# Editing an antibody against a Rhodococcus DUF3558 protein

The target is a DUF3558 domain-containing protein from an unclassified Rhodococcus.

Target sequence: MSVTRWWAAGVVGVMALVAGCGGATEGAPVEEPATSSVAATPVADEPWDPCTIPNDAIEAAGLDVDSKSTNLFGDAPLSTDWKTCIWTDPDPGSWYFLGVFSGFHSLGDLQRNDRFNQFSEVGELGGYEFLRADRPAGRSCGVAFEVEKGLVYFVLDTRAASEPARDPCVEIENIARTTRAYLPPISS

Starting antibody Fv, numbered sequentially along each chain: VH: QVQLVQSGAEVKKPGASVKVSCKASGFTSTDYKIHWVRQAPGQRLEWMGWIFLESGRTIYDAKFQGRVTITRDTSASTAYMELSSLRSEDTAVYYCARSPSGTYILDVWGQGTLVTVSS VL: DIVMTQSPDSLAVSLGERATINCKSSQSLYYSGDKKNYLAWYQQKPGQPPKLLIYWASTRASGVPDRFSGSGSGTDFTLTISSLQAEDVAVYYCKQYWNLNTFGGGTKVEIK

Backbone model:
């Protein structure tokens, strides 16, 4: 079965800057004749950006489209190896954060990370569910997909002060199912 | 009433397999996990694994990984545990128990199924 | 893996007296997010399946008599039977459910 190629999705949305200006000097705003050459900027090979999931799909997954952020837990350091996007479910009654991560990594890299455990295949999704090791059962769930140039994984973390409205693994499976069409092609 | 009813006692030879059933009644079984727990004579309770009845997702204890298979038939509200390559030390009472899907509090237990493995 | 250790292995107590059973875990079972300890206690009478007594370390399950109480937090937990009755002769198990499930070795309670 042929796999749809996603290499175009690893292209940064800004393909090239068209420099409409020629000849550069420092100084005051001086109007110059533009003899710009359009330099094609080499396209860096980058992971798929989960923030490109359309707002309609995010809303259909039961998430608050206005909560979108790339900032992981406020002051938490951003991972330079992963493209990251985060949402919450809507108020009132919000009880979780959802992170989606995409990187040039393998499932094995995730399995060797001691922050995660209890990996189990979910055949109907074509992915692997897992838990956060620093949370008890019922307080997190993750799902990972091996994609054509890497890995996409989702993590649902319950809010510290909230009782979960339902099983985090049930919730994350619904989110993944609803957004599946917008992920890179899943390997094998 | 809420209950789990297990299949009857089994006698097996070493190297065989056994499949024990656990039928749920009196509750919406798809909101629960079914766990399997065994107890050899004079020994502690030993958790083997669970199945989430809604999805069929399973998790097994490392001790049993590769020998245990837990399945379900959602239309019959029944879970099954199959243990292969039986040995004499697998002689035990095998229990099923349920928990809510989000936590592992085992609030309802089956009556137990004695499996005897002898040559 | 979380290791669960119970003490004593057996306990003989006179009717009406207090029985105390200890359970220790190799790591904390307390989650600061929900302020719960992921520890349960089960009673198993001879020839019967286990029965849930206590969950969240100190919450009695429905129908469990007031003489049963659970206490403790983190790594150290206690089941107390304040006035032992004849029907309390059983083996008592603690179980962690922070990560998978692990039962303690059990404590047999008998009438002295």
């Amino acid at each position: 079965m042929s796999v749809t190629r996603w290499w175009a999705a690893g292209v940064v949305g800004v393909m090239a800057l068209v420099a409409g200006c020629g000849g550069a000097t420092e100084g005051a705003p001086v109007e110059e004749p533009a003899t710009s050459s359009v330099a094609a900027t080499p396209v860096a090979d980058e992971p798929w950006d989960p923030c490109t999931i359309p707002n309609d799909a995010i809303e259909a997954a039961g998430l608050d489209v206005d909560s979108k952020s790339t900032n992981l837990f406020g002051d938490a350091p951003l991972s330079t190896d992963w493209k990251t996007c985060i949402w919450t479910d809507p108020d009132p009654g919000s009880w979780y954060f959802l992170g989606v991560f995409s990187g040039f990594h393998s499932l094995g890299d995730l399995q060797r990370n001691d922050r995660f455990n209890q990996f189990s295949e979910v055949g109907e999704l074509g992915g692997y569910e897992f838990l956060r090791a620093d949370r008890p059962a019922g307080r997190s769930c993750g799902v990972a997909f091996e994609v054509e140039k890497g890995l996409v994984y989702f993590v649902l973390d319950t809010r510290a002060a909230s009782e979960p409205a339902r099983d985090p693994c049930v919730e994350i499976e619904n989110i993944a199912r609803t957004t599946r069409a917008y992920l890179p092609p899943i390997s094998s | 009433q809420v209950q789990l009813v297990q299949s009857g006692a089994e006698v097996k030879k070493p190297g065989a397999s056994v499949k024990v059933s656990c039928k749920a009644s009196g509750f919406t079984s798809t909101d629960y996990k079914i766990h399997w727990v065994r107890q050899a004579p004079g020994q502690r309770l030993e958790w083997m694994g669970w199945i989430f009845l809604e999805s069929g997702r399973t998790i097994y204890d490392a001790k049993f990984q590769g020998r245990v298979t837990i399945t379900r038939d959602t239309s019959a509200s029944t879970a099954y545990m199959e243990l292969s390559s039986l040995r004499s030390e697998d002689t035990a009472v095998y229990y099923c128990a349920r928990s809510p899907s989000g936590t592992y509090i085992l609030d309802v237990w089956g009556q137990g199924t004695l499996v005897t493995v002898s040559s | 893996d979380i290791v669960m250790t119970q003490s004593p292995d057996s306990l003989a107590v006179s009717l009406g007296e207090r029985a105390t059973i200890n359970c220790k875990s190799s790591q904390s079972l307390y989650y600061s997010g929900d302020k719960k300890n992921y520890l349960a206690w089960y009673q198993q009478k001879p020839g019967q399946p286990p029965k849930l007594l206590i969950y969240w370390a100190s919450t009695r399950a429905s129908g469990v008599p007031d003489r049963f109480s659970g206490s403790g937090s983190g790594t150290d937990f206690t089941l107390t039977i304040s006035s032992l009755q004849a029907e309390d002769v059983a083996v008592y198990y603690c179980k962690q459910y922070w990560n998978l499930n692990t039962f303690g070795g059990g404590t047999k309670v008998e009438i002295k």

All structures and binding effects here are computed with a model, not measured.

## VH G102V

VH G102V leaves predicted binding essentially unchanged. This CDR-H3 glycine only grazes target A137, G138 and D167, whereas valine packs against R166 and D167. A backbone hydrogen bond from VH T58 to target S120 disappears, which may offset the added packing.

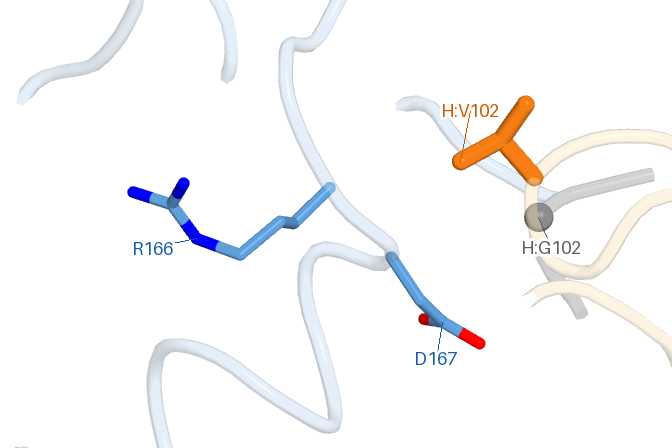
VH G102V beside target R166 and D167, with the old side chain gray, the new one orange and target residues blue. Each close-up shows one of several predicted models, with close polar atoms joined by dashes; the description keeps to bonds found in a majority of the models.

## VH S101N

VH S101N is expected to hurt binding. The CDR-H3 serine rests against target D167, and the asparagine mutant cannot be placed with confidence. The larger amide may fit poorly there, but no reliable contacts confirm this.

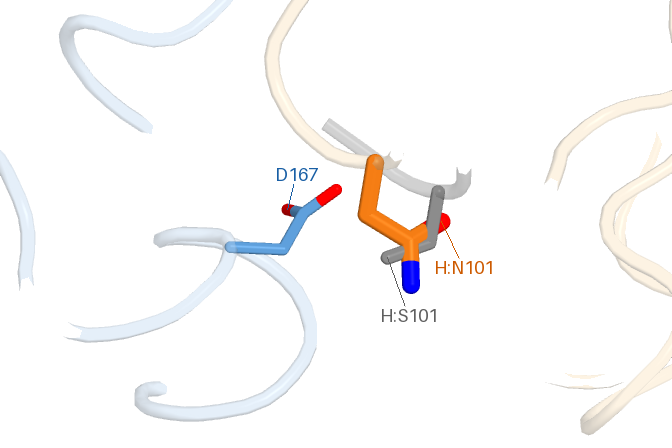
VH S101N beside target D167.

## VH Y104L/VL Y31Q

With VH Y104L/VL Y31Q, predicted binding is greatly reduced. VH Y104 in CDR-H3 packs on target A137, while VL Y31 in CDR-L1 lies against target R135, P136 and R139. Flat rings suit proline and arginine surfaces, so losing both plausibly weakens the grip on this loop. The mutant's pose is uncertain, and neither edit can be blamed alone.

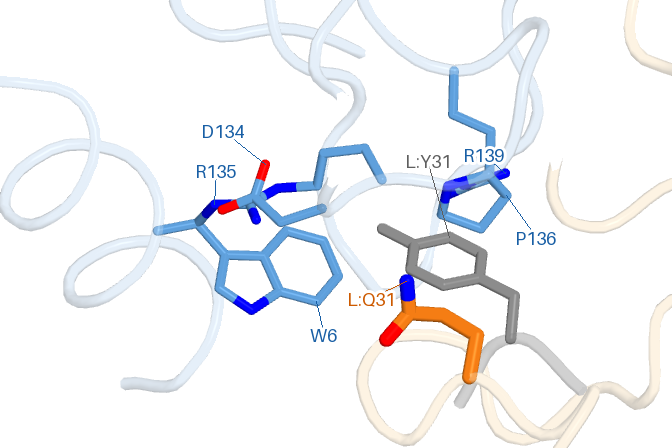
VL Y31Q near target R135, P136 and R139.

## VL Y97P

VL Y97P is predicted to be harmful. This CDR-L3 tyrosine hardly reaches target A137, so lost contact explains little. Proline restricts the backbone and may disturb neighboring VL W98, which holds target D134 through A137, although no dependable pose is available to check.

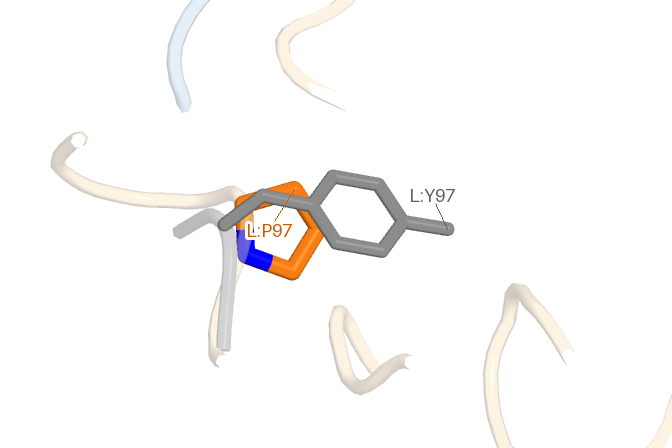
VL Y97P, with no target residue close enough to be drawn.

## VH G102A

Predicted binding is improved by VH G102A, which becomes the best design so far. Where glycine made only glancing contact, alanine packs on target D167 and forms a backbone-to-backbone hydrogen bond with G138. The VH T58 bond to target S120 is lost, as with valine. A methyl group may steady the loop while allowing a close approach that branched valine does not.

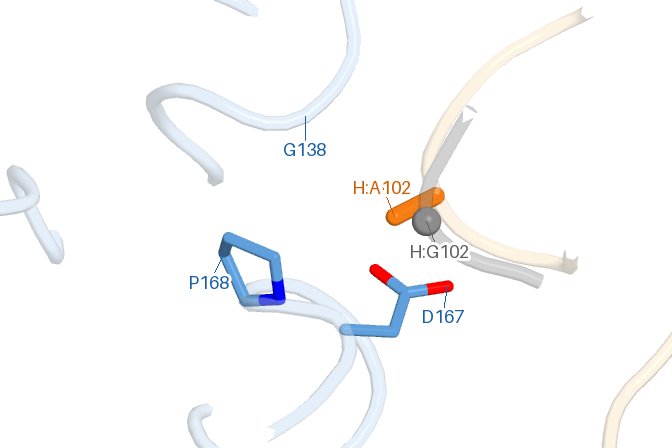
VH G102A near target G138, D167 and P168.

## VH R57Y/VL Y97E

The VH R57Y/VL Y97E mutant is superior by the score, and both edits are carried forward. In CDR-H2, the arginine packs on target S120 and E129 and forms salt bridges with E129 and E173. Tyrosine instead hydrogen-bonds to E129 and packs on C169 and E173, at the start of a helix. VL E97, like its predecessor, scarcely meets the target.

The pose shifts, bringing VH W50 onto target D167 and V170, and VH I59 onto target C169. VH S101 loses a hydrogen bond to target D167, and VH A102 loses its contacts with target G138 and D167. Broader packing seems to outweigh these losses, though this mutant cannot divide the credit between its edits.

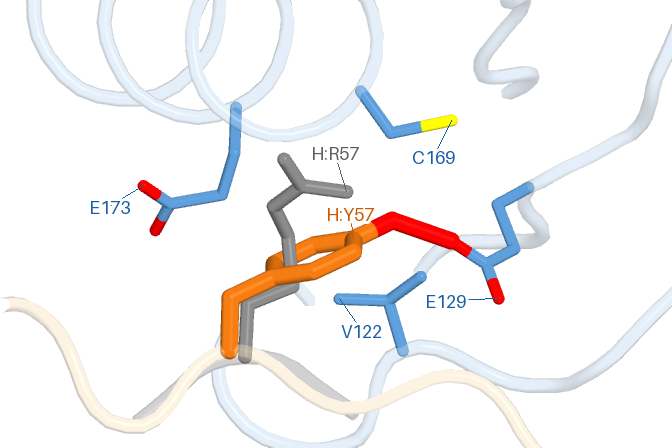
VH R57Y near target V122, E129, C169 and E173, with the old binder laid onto the new pose.

## VH Y57R

Restoring arginine with VH Y57R sharply reduces predicted binding. The ring that engaged target E129, C169 and E173 is gone, and the model finds no convincing pose. Because VL E97 remains, this points to the tyrosine as essential to the preceding gain.

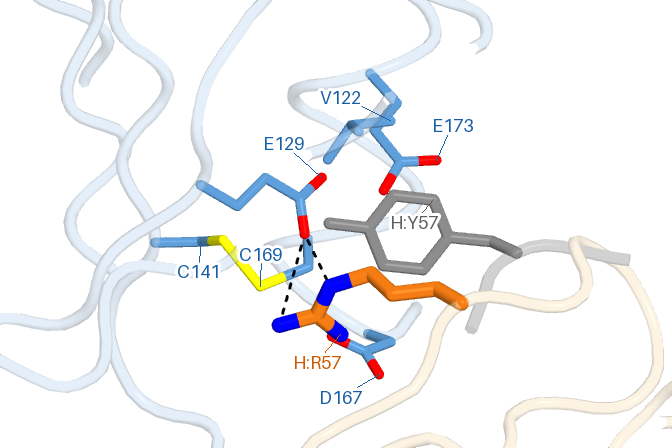
VH Y57R near target V122, E129, C169 and E173.

## VL L100Y

VL L100Y is expected to help binding and joins the best design so far. Leucine at this CDR-L3 position packs on target Q118 and L131. Tyrosine keeps both and also reaches A137, so its longer side chain appears to span the site better. VH Y104 gains a hydrogen bond to target D167, while VL N99 loses one to target Q118.

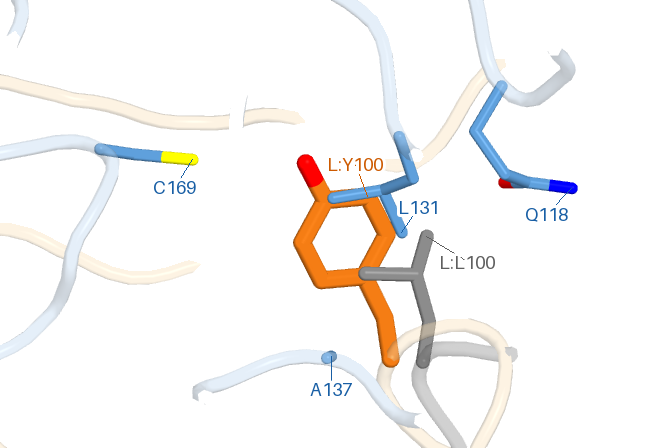
VL L100Y among target Q118, L131 and A137.

## VH Y57R alongside VL Y100

In this background, VH Y57R is far inferior by the score. Tyrosine now packs on target V122, E129, C169, V170 and E173, and hydrogen-bonds to E129. Arginine forms salt bridges with both glutamates but packs only on E129. VH W50 also loses target D167 and V170, and VH I59 loses target E129. Matching the charges apparently cannot replace covering the nonpolar surface beside them.

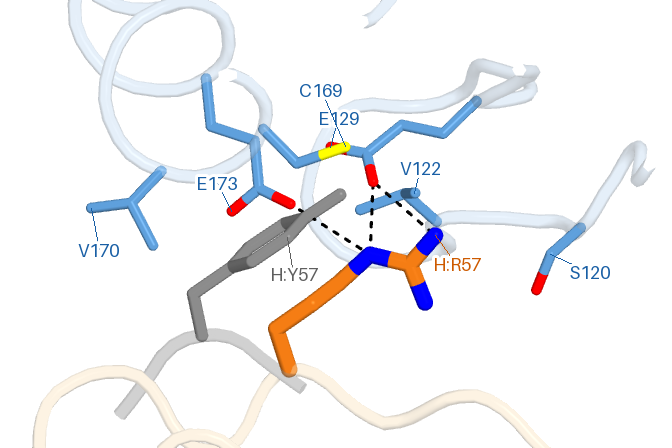
VH Y57R among target V122, E129, C169, V170 and E173.

## VH Y104T

VH Y104T is predicted to be very harmful. Tyrosine packs on target A137 and hydrogen-bonds to D167, whereas threonine makes no lasting contact. It still has a hydroxyl, but is probably too short to deliver it. Packing is also lost between VH S101 and target R166, VL N99 and target Q118, and VL Y100 and target L131.

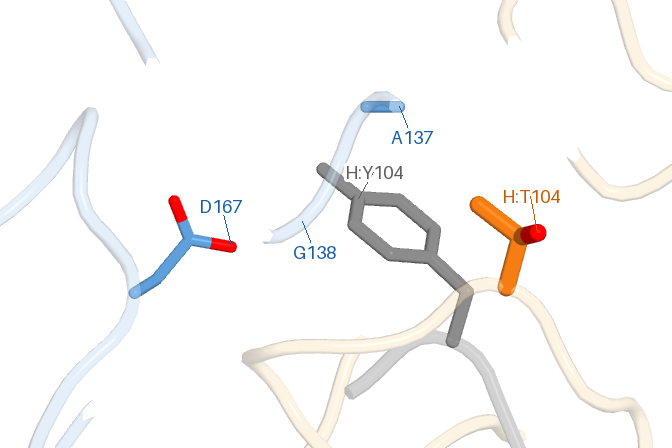
VH Y104T near target A137, G138 and D167.

## VH Y57E/VL W98L

Predicted binding falls steeply with VH Y57E/VL W98L. VL W98 packs along target D134, R135 and P136 and hydrogen-bonds to the backbone of A133, R135 and A137. Leucine offers less surface and no side-chain donor. Meanwhile, VH E57 would put negative charge where tyrosine met target E129 and E173. Either edit could be responsible, and the pose is too uncertain to say more.

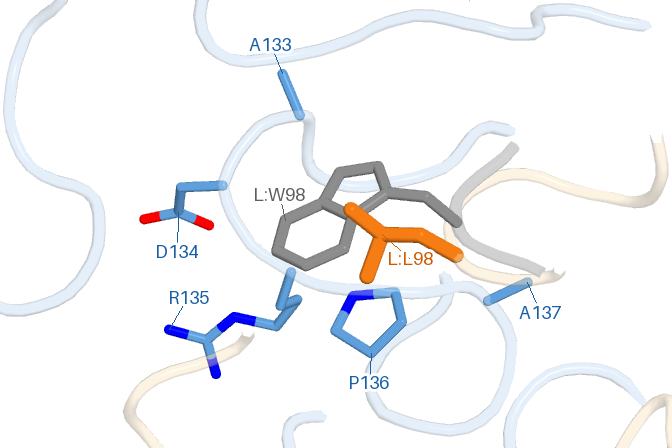
VL W98L beside target A133 through A137, with the mutant laid onto the earlier design's pose.

## VH Y104H/VL G33A

VH Y104H/VL G33A is expected to hurt binding. Histidine keeps the packing on target A137 but lacks the hydrogen bond to D167. In CDR-L1, alanine packs on target A160, which glycine only brushed.

VL Y100 gains a hydrogen bond to target E129 as VH Y57 loses its own. The VL W98 bond to the target R135 backbone and VH S101 packing on target R166 also disappear. Histidine's shorter reach would fit the threonine result, but the alanine may contribute too.

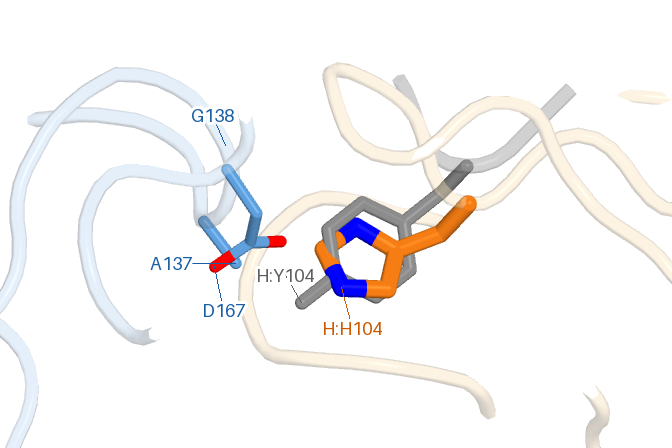
VH Y104H near target A137, G138 and D167.

## VH A102V/VL Y100L

The VH A102V/VL Y100L mutant is much inferior by the score. Valine packs on target P164 and R166, just as alanine now does, while leucine keeps Q118 and L131 but gives up A137. VH S101 loses its packing on target R166 and its backbone bond to D167, and VH Y104 also loses its bond to that aspartate. Each edit removes a residue that helped earlier, so both may share the cost.

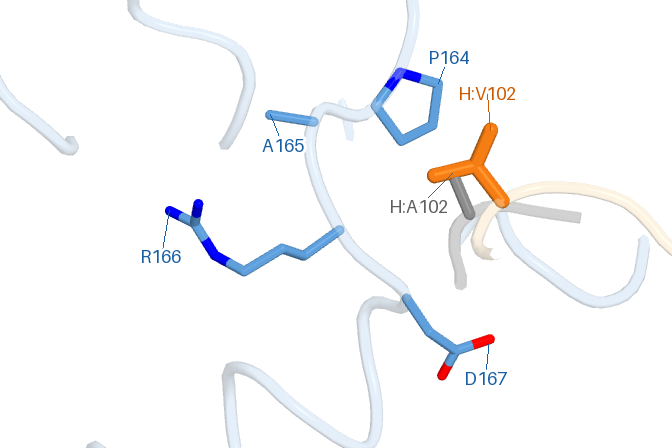
VH A102V beside target P164, R166 and D167.

## VL N99S

VL N99S is predicted to be harmless but brings no clear gain, so asparagine stays. The CDR-L3 serine hydrogen-bonds to target Q118 where asparagine packed against it, and VL Y100 gains a bond to target E129. Either small polar side chain seems adequate, and extra hydrogen bonds need not improve predicted binding.

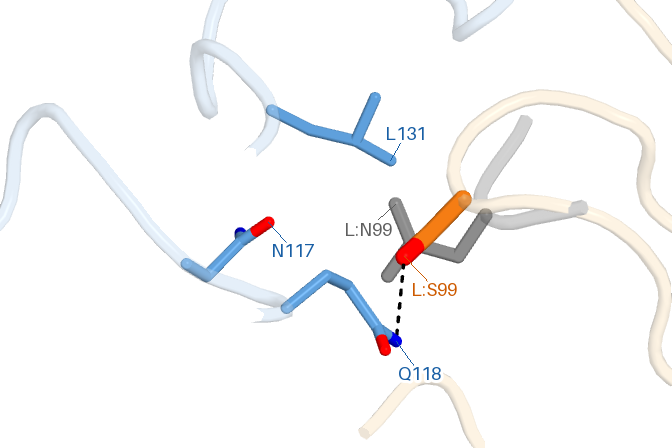
VL N99S near target N117, Q118 and L131.

## VL Y100P

With VL Y100P, predicted binding is reduced. Tyrosine's packing on target Q118, L131 and A137 dwindles to faint contact with the latter two. The VH Y104 bond to target D167 is lost, as in the designs with leucine here, suggesting that the large ring also helps position CDR-H3.

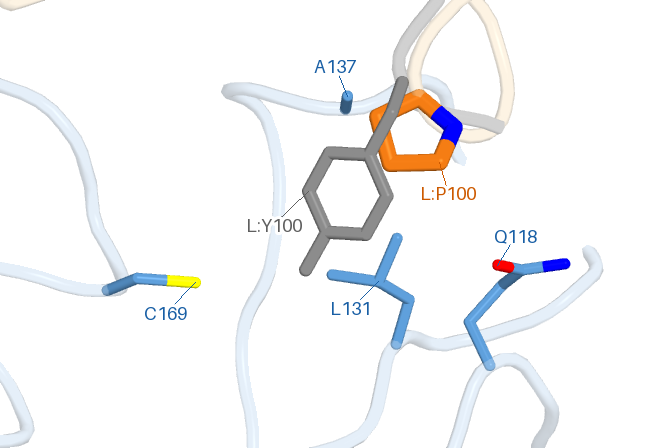
VL Y100P near target Q118, L131 and A137.

## VH Y104N/VL D34L

VH Y104N/VL D34L is expected to hurt binding badly. Asparagine replaces the ring that meets target A137 and D167. Leucine removes a CDR-L1 aspartate that packs on target R139 and forms a salt bridge with it. Both losses are plausible causes, but the mutant has no trustworthy pose and the aspartate's importance is not isolated.

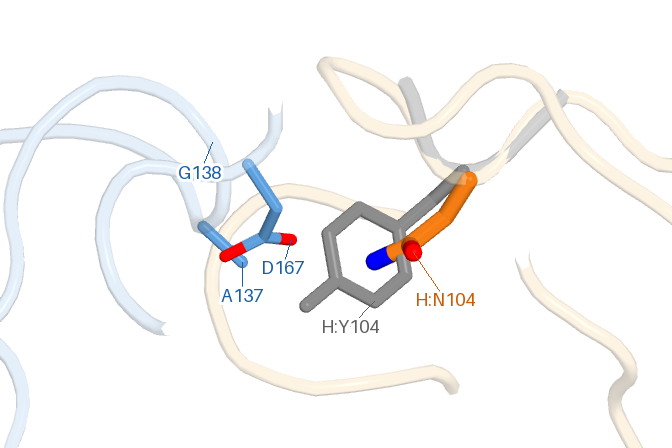
VH Y104N near target A137, G138 and D167, with the mutant laid onto the earlier design's pose.

## VH F52T/Y57R

VH F52T/Y57R greatly reduces predicted binding. In CDR-H2, phenylalanine packs on target V170, while threonine holds no stable contact. Arginine packs on target S120, V122 and E129, forms a salt bridge with E129 and hydrogen-bonds to the Q118 backbone, but abandons tyrosine's helix contacts.

The pose shifts, and VH T58 and S101 regain hydrogen bonds to target S120 and D167, respectively. However, VH W50 loses target D167 and V170, and VH I59 loses target E129. Since VH Y57R alone is already very unfavorable, the cost of threonine remains unknown.

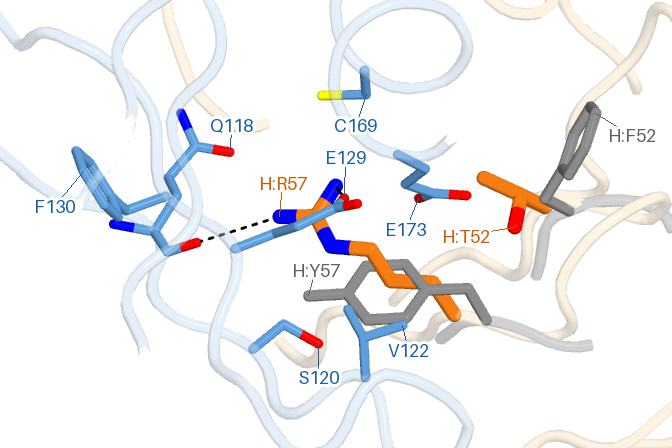
VH F52T/Y57R near target Q118, S120, E129 and C169, with the old binder laid onto the new pose.

## What the predictions favor

The best design overall carries VH R57Y/G102A and VL Y97E/L100Y. Its interface is modelled with confidence, and its predicted binding is far better than that of the starting antibody.

Final sequence: VH: QVQLVQSGAEVKKPGASVKVSCKASGFTSTDYKIHWVRQAPGQRLEWMGWIFLESGYTIYDAKFQGRVTITRDTSASTAYMELSSLRSEDTAVYYCARSPSATYILDVWGQGTLVTVSS VL: DIVMTQSPDSLAVSLGERATINCKSSQSLYYSGDKKNYLAWYQQKPGQPPKLLIYWASTRASGVPDRFSGSGSGTDFTLTISSLQAEDVAVYYCKQEWNYNTFGGGTKVEIK

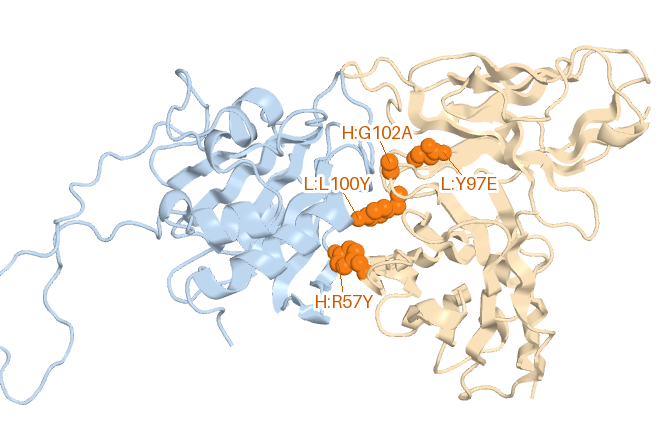
The final complex, with the target pale blue, the binder pale orange and side chains that differ from the start as orange spheres.

The predictions chiefly favor tyrosine at three positions. VH Y57 covers target V122 and the C169/V170/E173 helix surface while bonding to E129. VH Y104 links target A137 and D167, and VL Y100 spans target Q118, L131 and A137. Small side chains suit VH S101 and A102, close to target P164, R166 and D167. VL position 99 accepts asparagine or serine, and VL E97 has no demonstrated benefit of its own.

Other contacts look worth preserving, though none is tested alone. VL Y31, Y38 and W98 pack against the target loop around P136, and VH W50 and F52 cover target V170. Salt bridges join VH K33 to target D167, VL D34 to target R139, and VL K36 to target E163.

The predictions argue against trading VH Y57 for arginine despite the nearby glutamates, shortening VH Y104 or VL Y100, enlarging VH S101 to asparagine, or placing proline at VL 97 or 100.